Engineer: The target is an ArsR family transcriptional regulator from the TACK group.

Target sequence: MDLEDILSSSCRRKIIKYLAENGPTNIMQLILGIRGKYPQTNAELQILQKEDIILDQHTGRMRIIRLNKENPNTNLVLQALKLLNSGKNKNKLQK

Starting antibody Fv: VH: EVQLLESGGGLVQPGGSLRLSCAASGFTISSYVMAWVRQAPGKGLEWVSLLYGNPSNAYYADSVKGRFTISRDNSKNTLFLQMNRLRVEDTAVYFCVRGSFESLFGLDLWGRGTLVTVSS VL: DIQMTQSPSTLSASVGDRVTMTCRASQTIYSFLAWYQQKPGKAPKLLIYQASSLQSGIPSRFSGSGSGTEFTLTISSLQPDDVATYYCQQNLDPYTFGLGTKVEIK

Predicted structure:
Amino acid sequence: MDLEDILSSSCRRKIIKYLAENGPTNIMQLILGIRGKYPQTNAELQILQKEDIILDQHTGRMRIIRLNKENPNTNLVLQALKLLNSGKNKNKLQK
Amino acid sequence: EVQLLESGGGLVQPGGSLRLSCAASGFTISSYVMAWVRQAPGKGLEWVSLLYGNPSNAYYADSVKGRFTISRDNSKNTLFLQMNRLRVEDTAVYFCVRGSFESLFGLDLWGRGTLVTVSS
Amino acid sequence: DIQMTQSPSTLSASVGDRVTMTCRASQTIYSFLAWYQQKPGKAPKLLIYQASSLQSGIPSRFSGSGSGTEFTLTISSLQPDDVATYYCQQNLDPYTFGLGTKVEIK
């Protein structure tokens, strides 16, 4: 997937931003933090893992999700997402 | 106004303890990455500790691991650094700092610092 | 630990000069690099994040470049207000600062 496709999902954008702000996170905290649902969040995590943007680590009964900072594409995704958020913040000034 | 204000620095003997506070205003600290950075007199900057928005995610420089504890109280919008078993080499100005998504976690807000002196 | 090496330690230049300083990481940090300005007795101020992005409110004469292990901060036309010590910092594996480059007016 290219950068535009990775960022096309609202759920994927929320996952990426949450992990950037919160660090390594167990799956249930992630779902709660993005106000998501398990089936959708899990499907989006599989996409992000295939694109090497996140690491999905199963340790015992814990499932920990983190950004893959060793992939340069993660940096590009974060930069693009920051720009998208800047545009949305300008729109909040309308009210 | 957006600002960070450290307090709790002072003179302490080696082996002693000190607790630094950092009051944040103009933003909610639990939505940001928070950290402590120190600077010994006449020296460069040294990262000490970092706390993500998820408080389970606290990290420490090797030089302070096991002796220092970072924490926060969300109801008081305040970050803390508990410093135990202090050593002379911990003498420094301690800065409370913020990393935001908007700066891709560059340290975009700094307090003025509080001086900790460890001396017999 | 990721070691950050800055050069030169001290740099003297005239007002209006183009000033360049470098920062090297002991391993690739991709673009996870920030630059800070610190004046004596003051807290540092963020100038550049993610190697090349200019922080809001920073004059456009400051620019950053590089990726991987080698990074450069440039002041296109040195001003008296730019007399300070400049630090690079990696934020890939929590944080490591360089030792700084002190910039002086000749």

Analyst: All structures and binding effects discussed here are computed, not measured.

Engineer: Numbering sequentially along each chain, the first candidate is heavy Phe101 to Leu, in CDR-H3. What happens?

Analyst: Predicted affinity is lower. Phenylalanine rests against target Lys17, Ala20, Leu81 and Lys82, whereas leucine misses Ala20 and probably fills the site less well. New hydrogen bonds from heavy Glu102 to target Ser86 and light Gln50 to target Asn75 do not compensate.

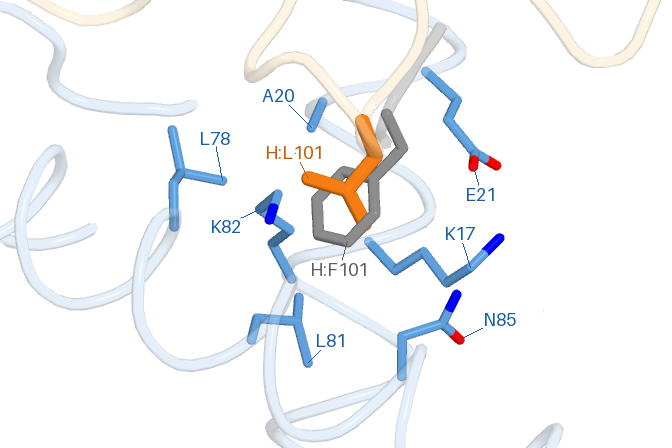
Heavy Phe101 to Leu near target Lys17, Ala20, Leu81 and Lys82, with the old side chain gray, the new one orange and target residues blue. These views use one predicted model apiece and draw its polar contacts as dashes; the description keeps to bonds found in a majority of the models.

Engineer: What about heavy Leu104 to Val, in the same loop?

Analyst: That is expected to reduce affinity sharply. Leucine lies against Leu78, Gln79 and Lys82 on a target helix. Valine may be too short to cover them, but the model cannot place this candidate reliably.

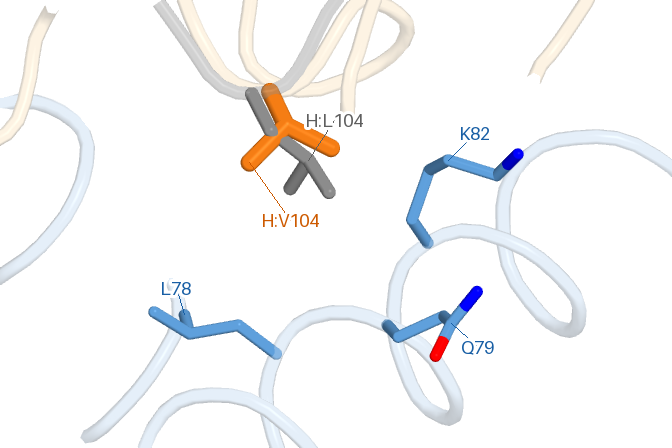
Heavy Leu104 to Val beside target Leu78, Gln79 and Lys82.

Engineer: And its neighbor, heavy Phe105 to Leu?

Analyst: A large predicted loss. The ring contacts target Ala20 and Glu21, and leucine yields no dependable binding arrangement. A broad, flat side chain may be needed there.

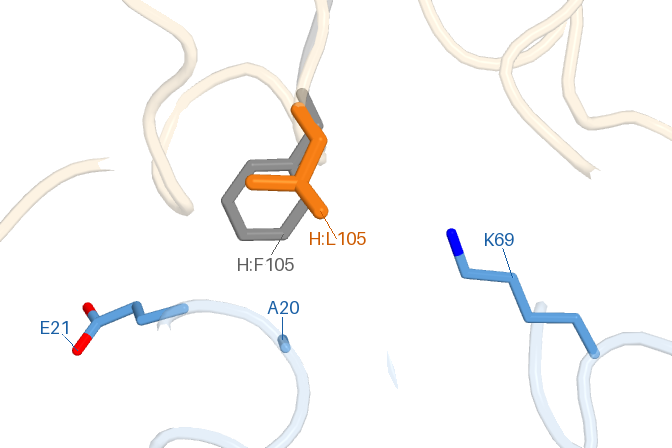
Heavy Phe105 to Leu near target Ala20, Glu21 and Lys69.

Engineer: How does heavy Phe101 to Tyr fare?

Analyst: The calculation strongly disfavors it. Tyrosine adds only a hydroxyl, which may be hard to accommodate around nonpolar target Ala20 and Leu81. That is inferred from the baseline, since the new contacts are uncertain.

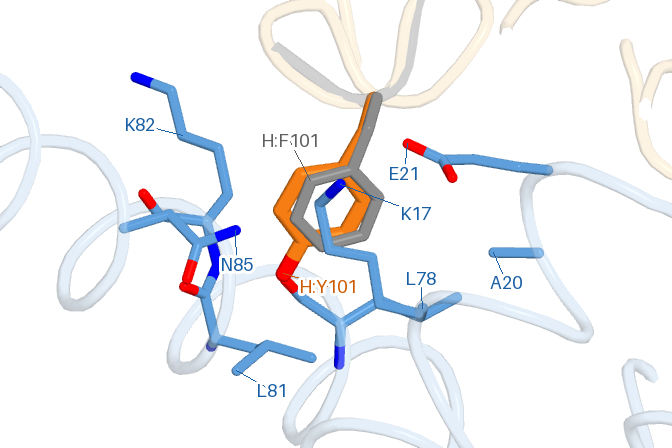
Heavy Phe101 to Tyr, overlaid on the baseline pose, near target Lys17, Ala20, Leu81 and Lys82.

Engineer: What does heavy Glu102 to Pro do?

Analyst: It is predicted to impair binding severely. Glutamate only grazes target Lys82, yet proline leaves the complex without a reliable model. Proline restricts the backbone and might distort CDR-H3.

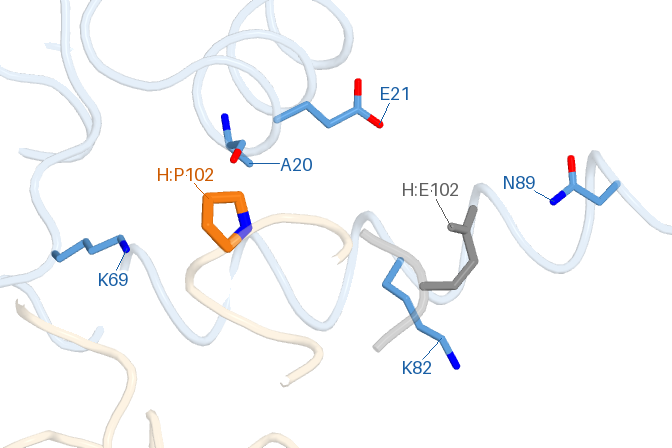
Heavy Glu102 to Pro, overlaid on the baseline pose, with target Glu21, Lys82 and Asn89.

Engineer: And heavy Leu104 to Ile?

Analyst: Predicted affinity is far lower, and no trustworthy arrangement replaces leucine's fit against target Leu78, Gln79 and Lys82. Isoleucine matches leucine in size but, like valine, branches next to the backbone, so shape may explain both results.

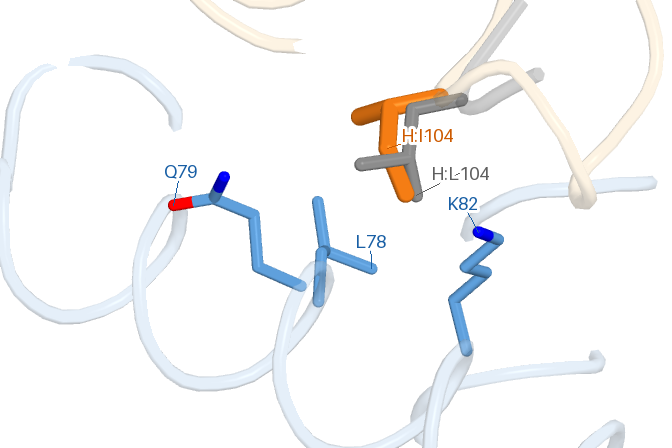
Heavy Leu104 to Ile beside target Leu78, Gln79 and Lys82.

Engineer: What about light Tyr30 to Ser, in CDR-L1?

Analyst: It is expected to enhance affinity and becomes the baseline. Tyrosine touches target Glu70 and Pro72 and hydrogen-bonds to the Glu70 backbone, while serine bonds to target Asn75. Light Gln50 also bonds to that asparagine, and light Phe32 gains contact with target Leu78. The smaller residue may let the light chain settle against the helix.

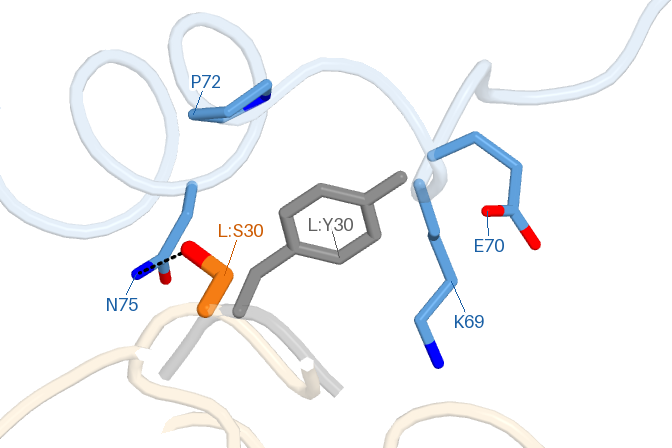
Light Tyr30 to Ser near target Glu70, Pro72 and Asn75.

Engineer: How does light Leu92 to Lys, in CDR-L3, compare?

Analyst: A predicted gain, so it joins the baseline. Lysine keeps leucine's packing against target Lys69 and adds a salt bridge to target Glu70. The charge pairing plausibly outweighs the lost hydrogen bonds, from the backbones of light residues 91 and 92 to target Lys69 and from light Ser30 to target Asn75.

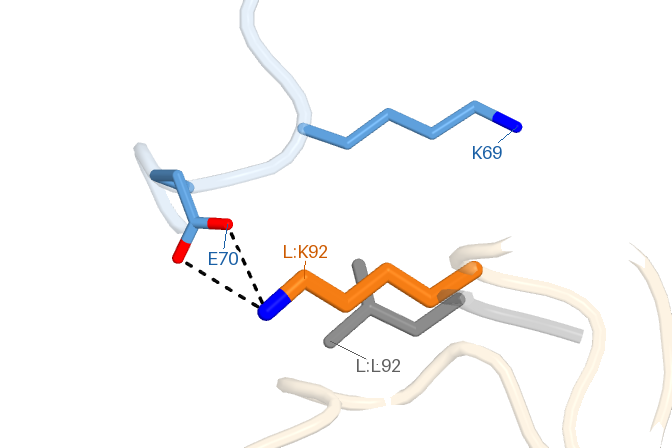
Light Leu92 to Lys beside target Lys69 and Glu70.

Engineer: And heavy Gly26 to Pro, in CDR-H1?

Analyst: Predicted affinity is essentially unchanged, and the baseline keeps glycine. Neither residue makes a consistent contact with the target.

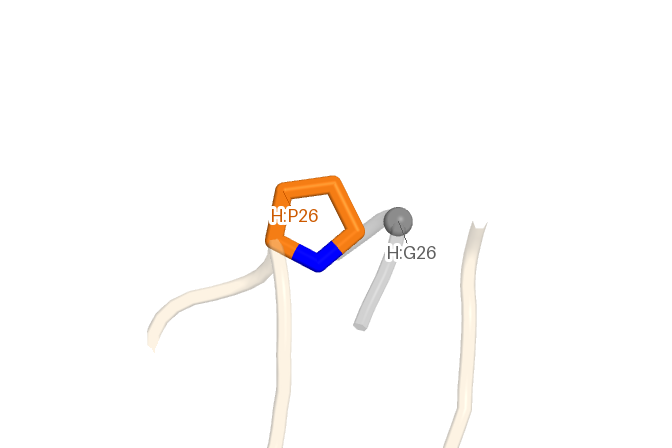
Heavy Gly26 to Pro, with no target residue close enough to draw.

Engineer: What happens with heavy Phe105 to Trp?

Analyst: It is strongly disfavored by the calculation. Tryptophan keeps target Ala20, bonds to its backbone and reaches Leu67, Lys69 and Leu78, but gives up Glu21. Heavy Phe101 also loses target Lys17. Despite its wider reach, the bulkier ring may disturb the fit of the loop.

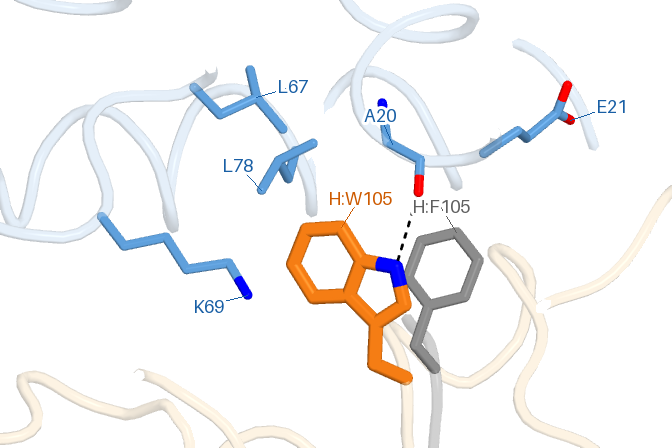
Heavy Phe105 to Trp among target Ala20, Glu21, Leu67, Lys69 and Leu78.

Engineer: And heavy Phe101 to Gln?

Analyst: This mutation is predicted to impair binding. The antibody sits differently, with glutamine bonding to the backbone of target Gly36 in place of the ring's contacts with Lys17, Ala20, Leu81 and Lys82. A polar amide seems a poor substitute for that packing.

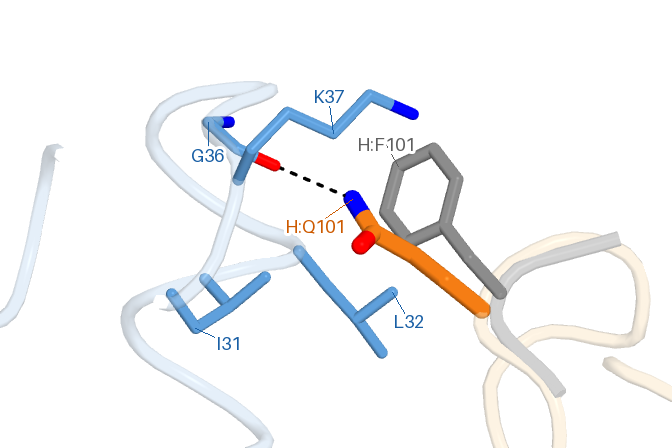
Heavy Phe101 to Gln, with the baseline overlaid on the new pose, near target Ile31, Leu32, Gly36 and Lys37.

Engineer: What about light Gln50 to His, in CDR-L2?

Analyst: Predicted affinity is much lower. Histidine retains the hydrogen bond to target Asn75 and adds packing against Asn75 and Gln79, so the contacts do not explain the drop.

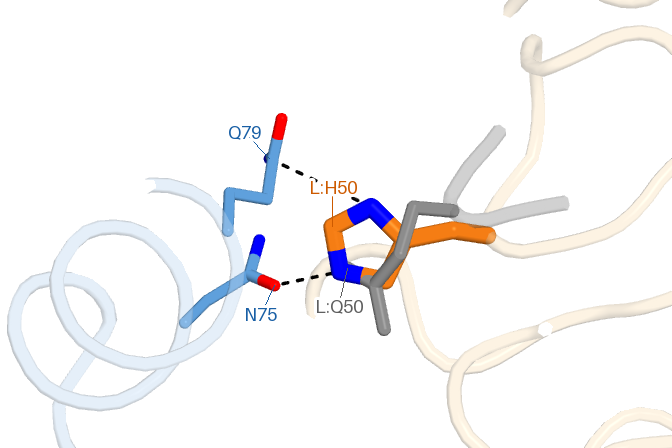
Light Gln50 to His beside target Asn75 and Gln79.

Engineer: How does light Phe32 to Tyr, in CDR-L1, fare?

Analyst: It is predicted to improve binding and is carried into the baseline. Both rings lie against target Lys69, Asn75 and Leu78, but the backbone of light Ser31 now bonds to target Asn75. The hydroxyl has no evident target partner, so it may act by subtly repositioning the loop.

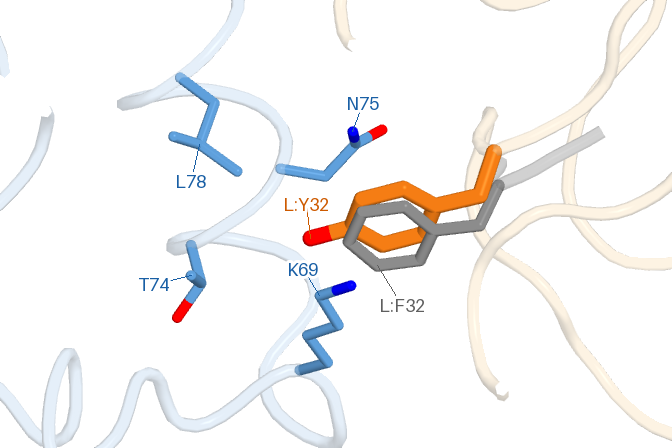
Light Phe32 to Tyr near target Lys69, Thr74, Asn75 and Leu78.

Engineer: And light Tyr49 to Phe, in the framework?

Analyst: The calculation is about neutral, so tyrosine stays. A hydrogen bond to target Lys82 gives way to packing against the same residue, suggesting that either contact serves.

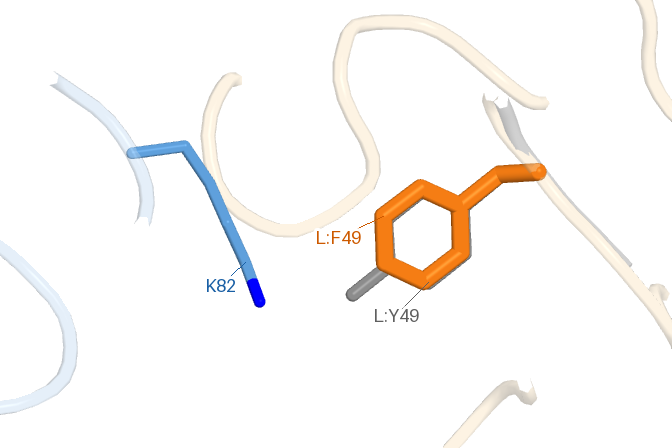
Light Tyr49 to Phe beside target Lys82.

Engineer: What does heavy Tyr52 to Lys do, in CDR-H2?

Analyst: It is expected to reduce affinity greatly. Tyrosine covers target Asn22 and Gly23, where a helix ends, and with lysine the antibody's placement is uncertain. A flexible, charged chain probably cannot replace the flat ring.

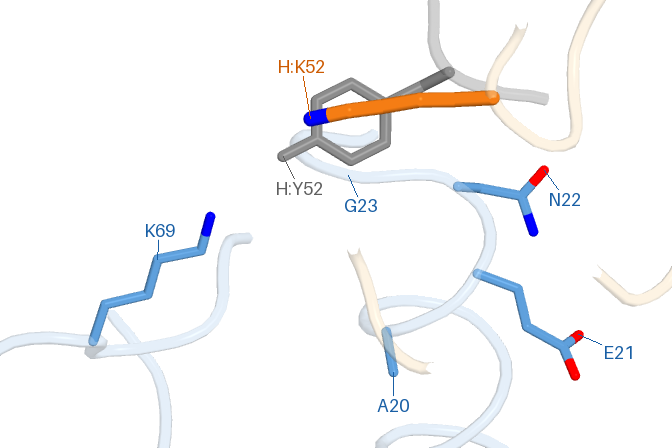
Heavy Tyr52 to Lys near target Glu21, Asn22 and Gly23.

Engineer: Which design is best overall?

Analyst: The one combining light Tyr30 to Ser, light Phe32 to Tyr and light Leu92 to Lys. Its predicted affinity is far higher than the starting design's, and its interface is modelled with confidence.

Final sequence: VH: EVQLLESGGGLVQPGGSLRLSCAASGFTISSYVMAWVRQAPGKGLEWVSLLYGNPSNAYYADSVKGRFTISRDNSKNTLFLQMNRLRVEDTAVYFCVRGSFESLFGLDLWGRGTLVTVSS VL: DIQMTQSPSTLSASVGDRVTMTCRASQTISSYLAWYQQKPGKAPKLLIYQASSLQSGIPSRFSGSGSGTEFTLTISSLQPDDVATYYCQQNKDPYTFGLGTKVEIK

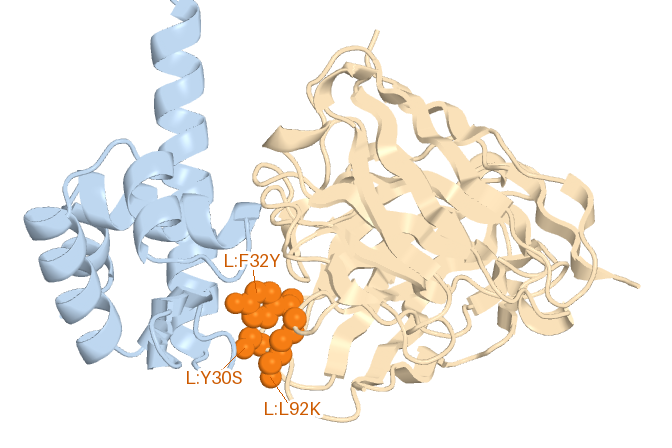
The final complex, with the target pale blue, the antibody pale orange and the side chains that differ from the start as orange spheres.

Engineer: What does this target want from a binder?

Analyst: The predictions favor closely fitted hydrophobic side chains in CDR-H3: heavy Phe101 and Phe105 around target Ala20, and heavy Leu104 against target Leu78, Gln79 and Lys82. They also favor the ring of heavy Tyr52 over target Asn22 and Gly23. Heavy Gly53, Asn54 and Asn57 supply nearby hydrogen bonds, though no candidate tests them.

On the light chain, they favor a small Ser30, an aromatic Tyr32 and the amide of Gln50 around target Asn75, plus a positive Lys92 opposite target Glu70. Light position 49 accepts tyrosine or phenylalanine.

They disfavor smaller or more polar residues at heavy 101, proline at heavy 102, branching next to the backbone at heavy 104, shrinking or enlarging heavy 105, lysine at heavy 52 and histidine at light 50. Neither a chemically similar residue nor extra contacts ensure a predicted gain, and exact fit appears to matter more.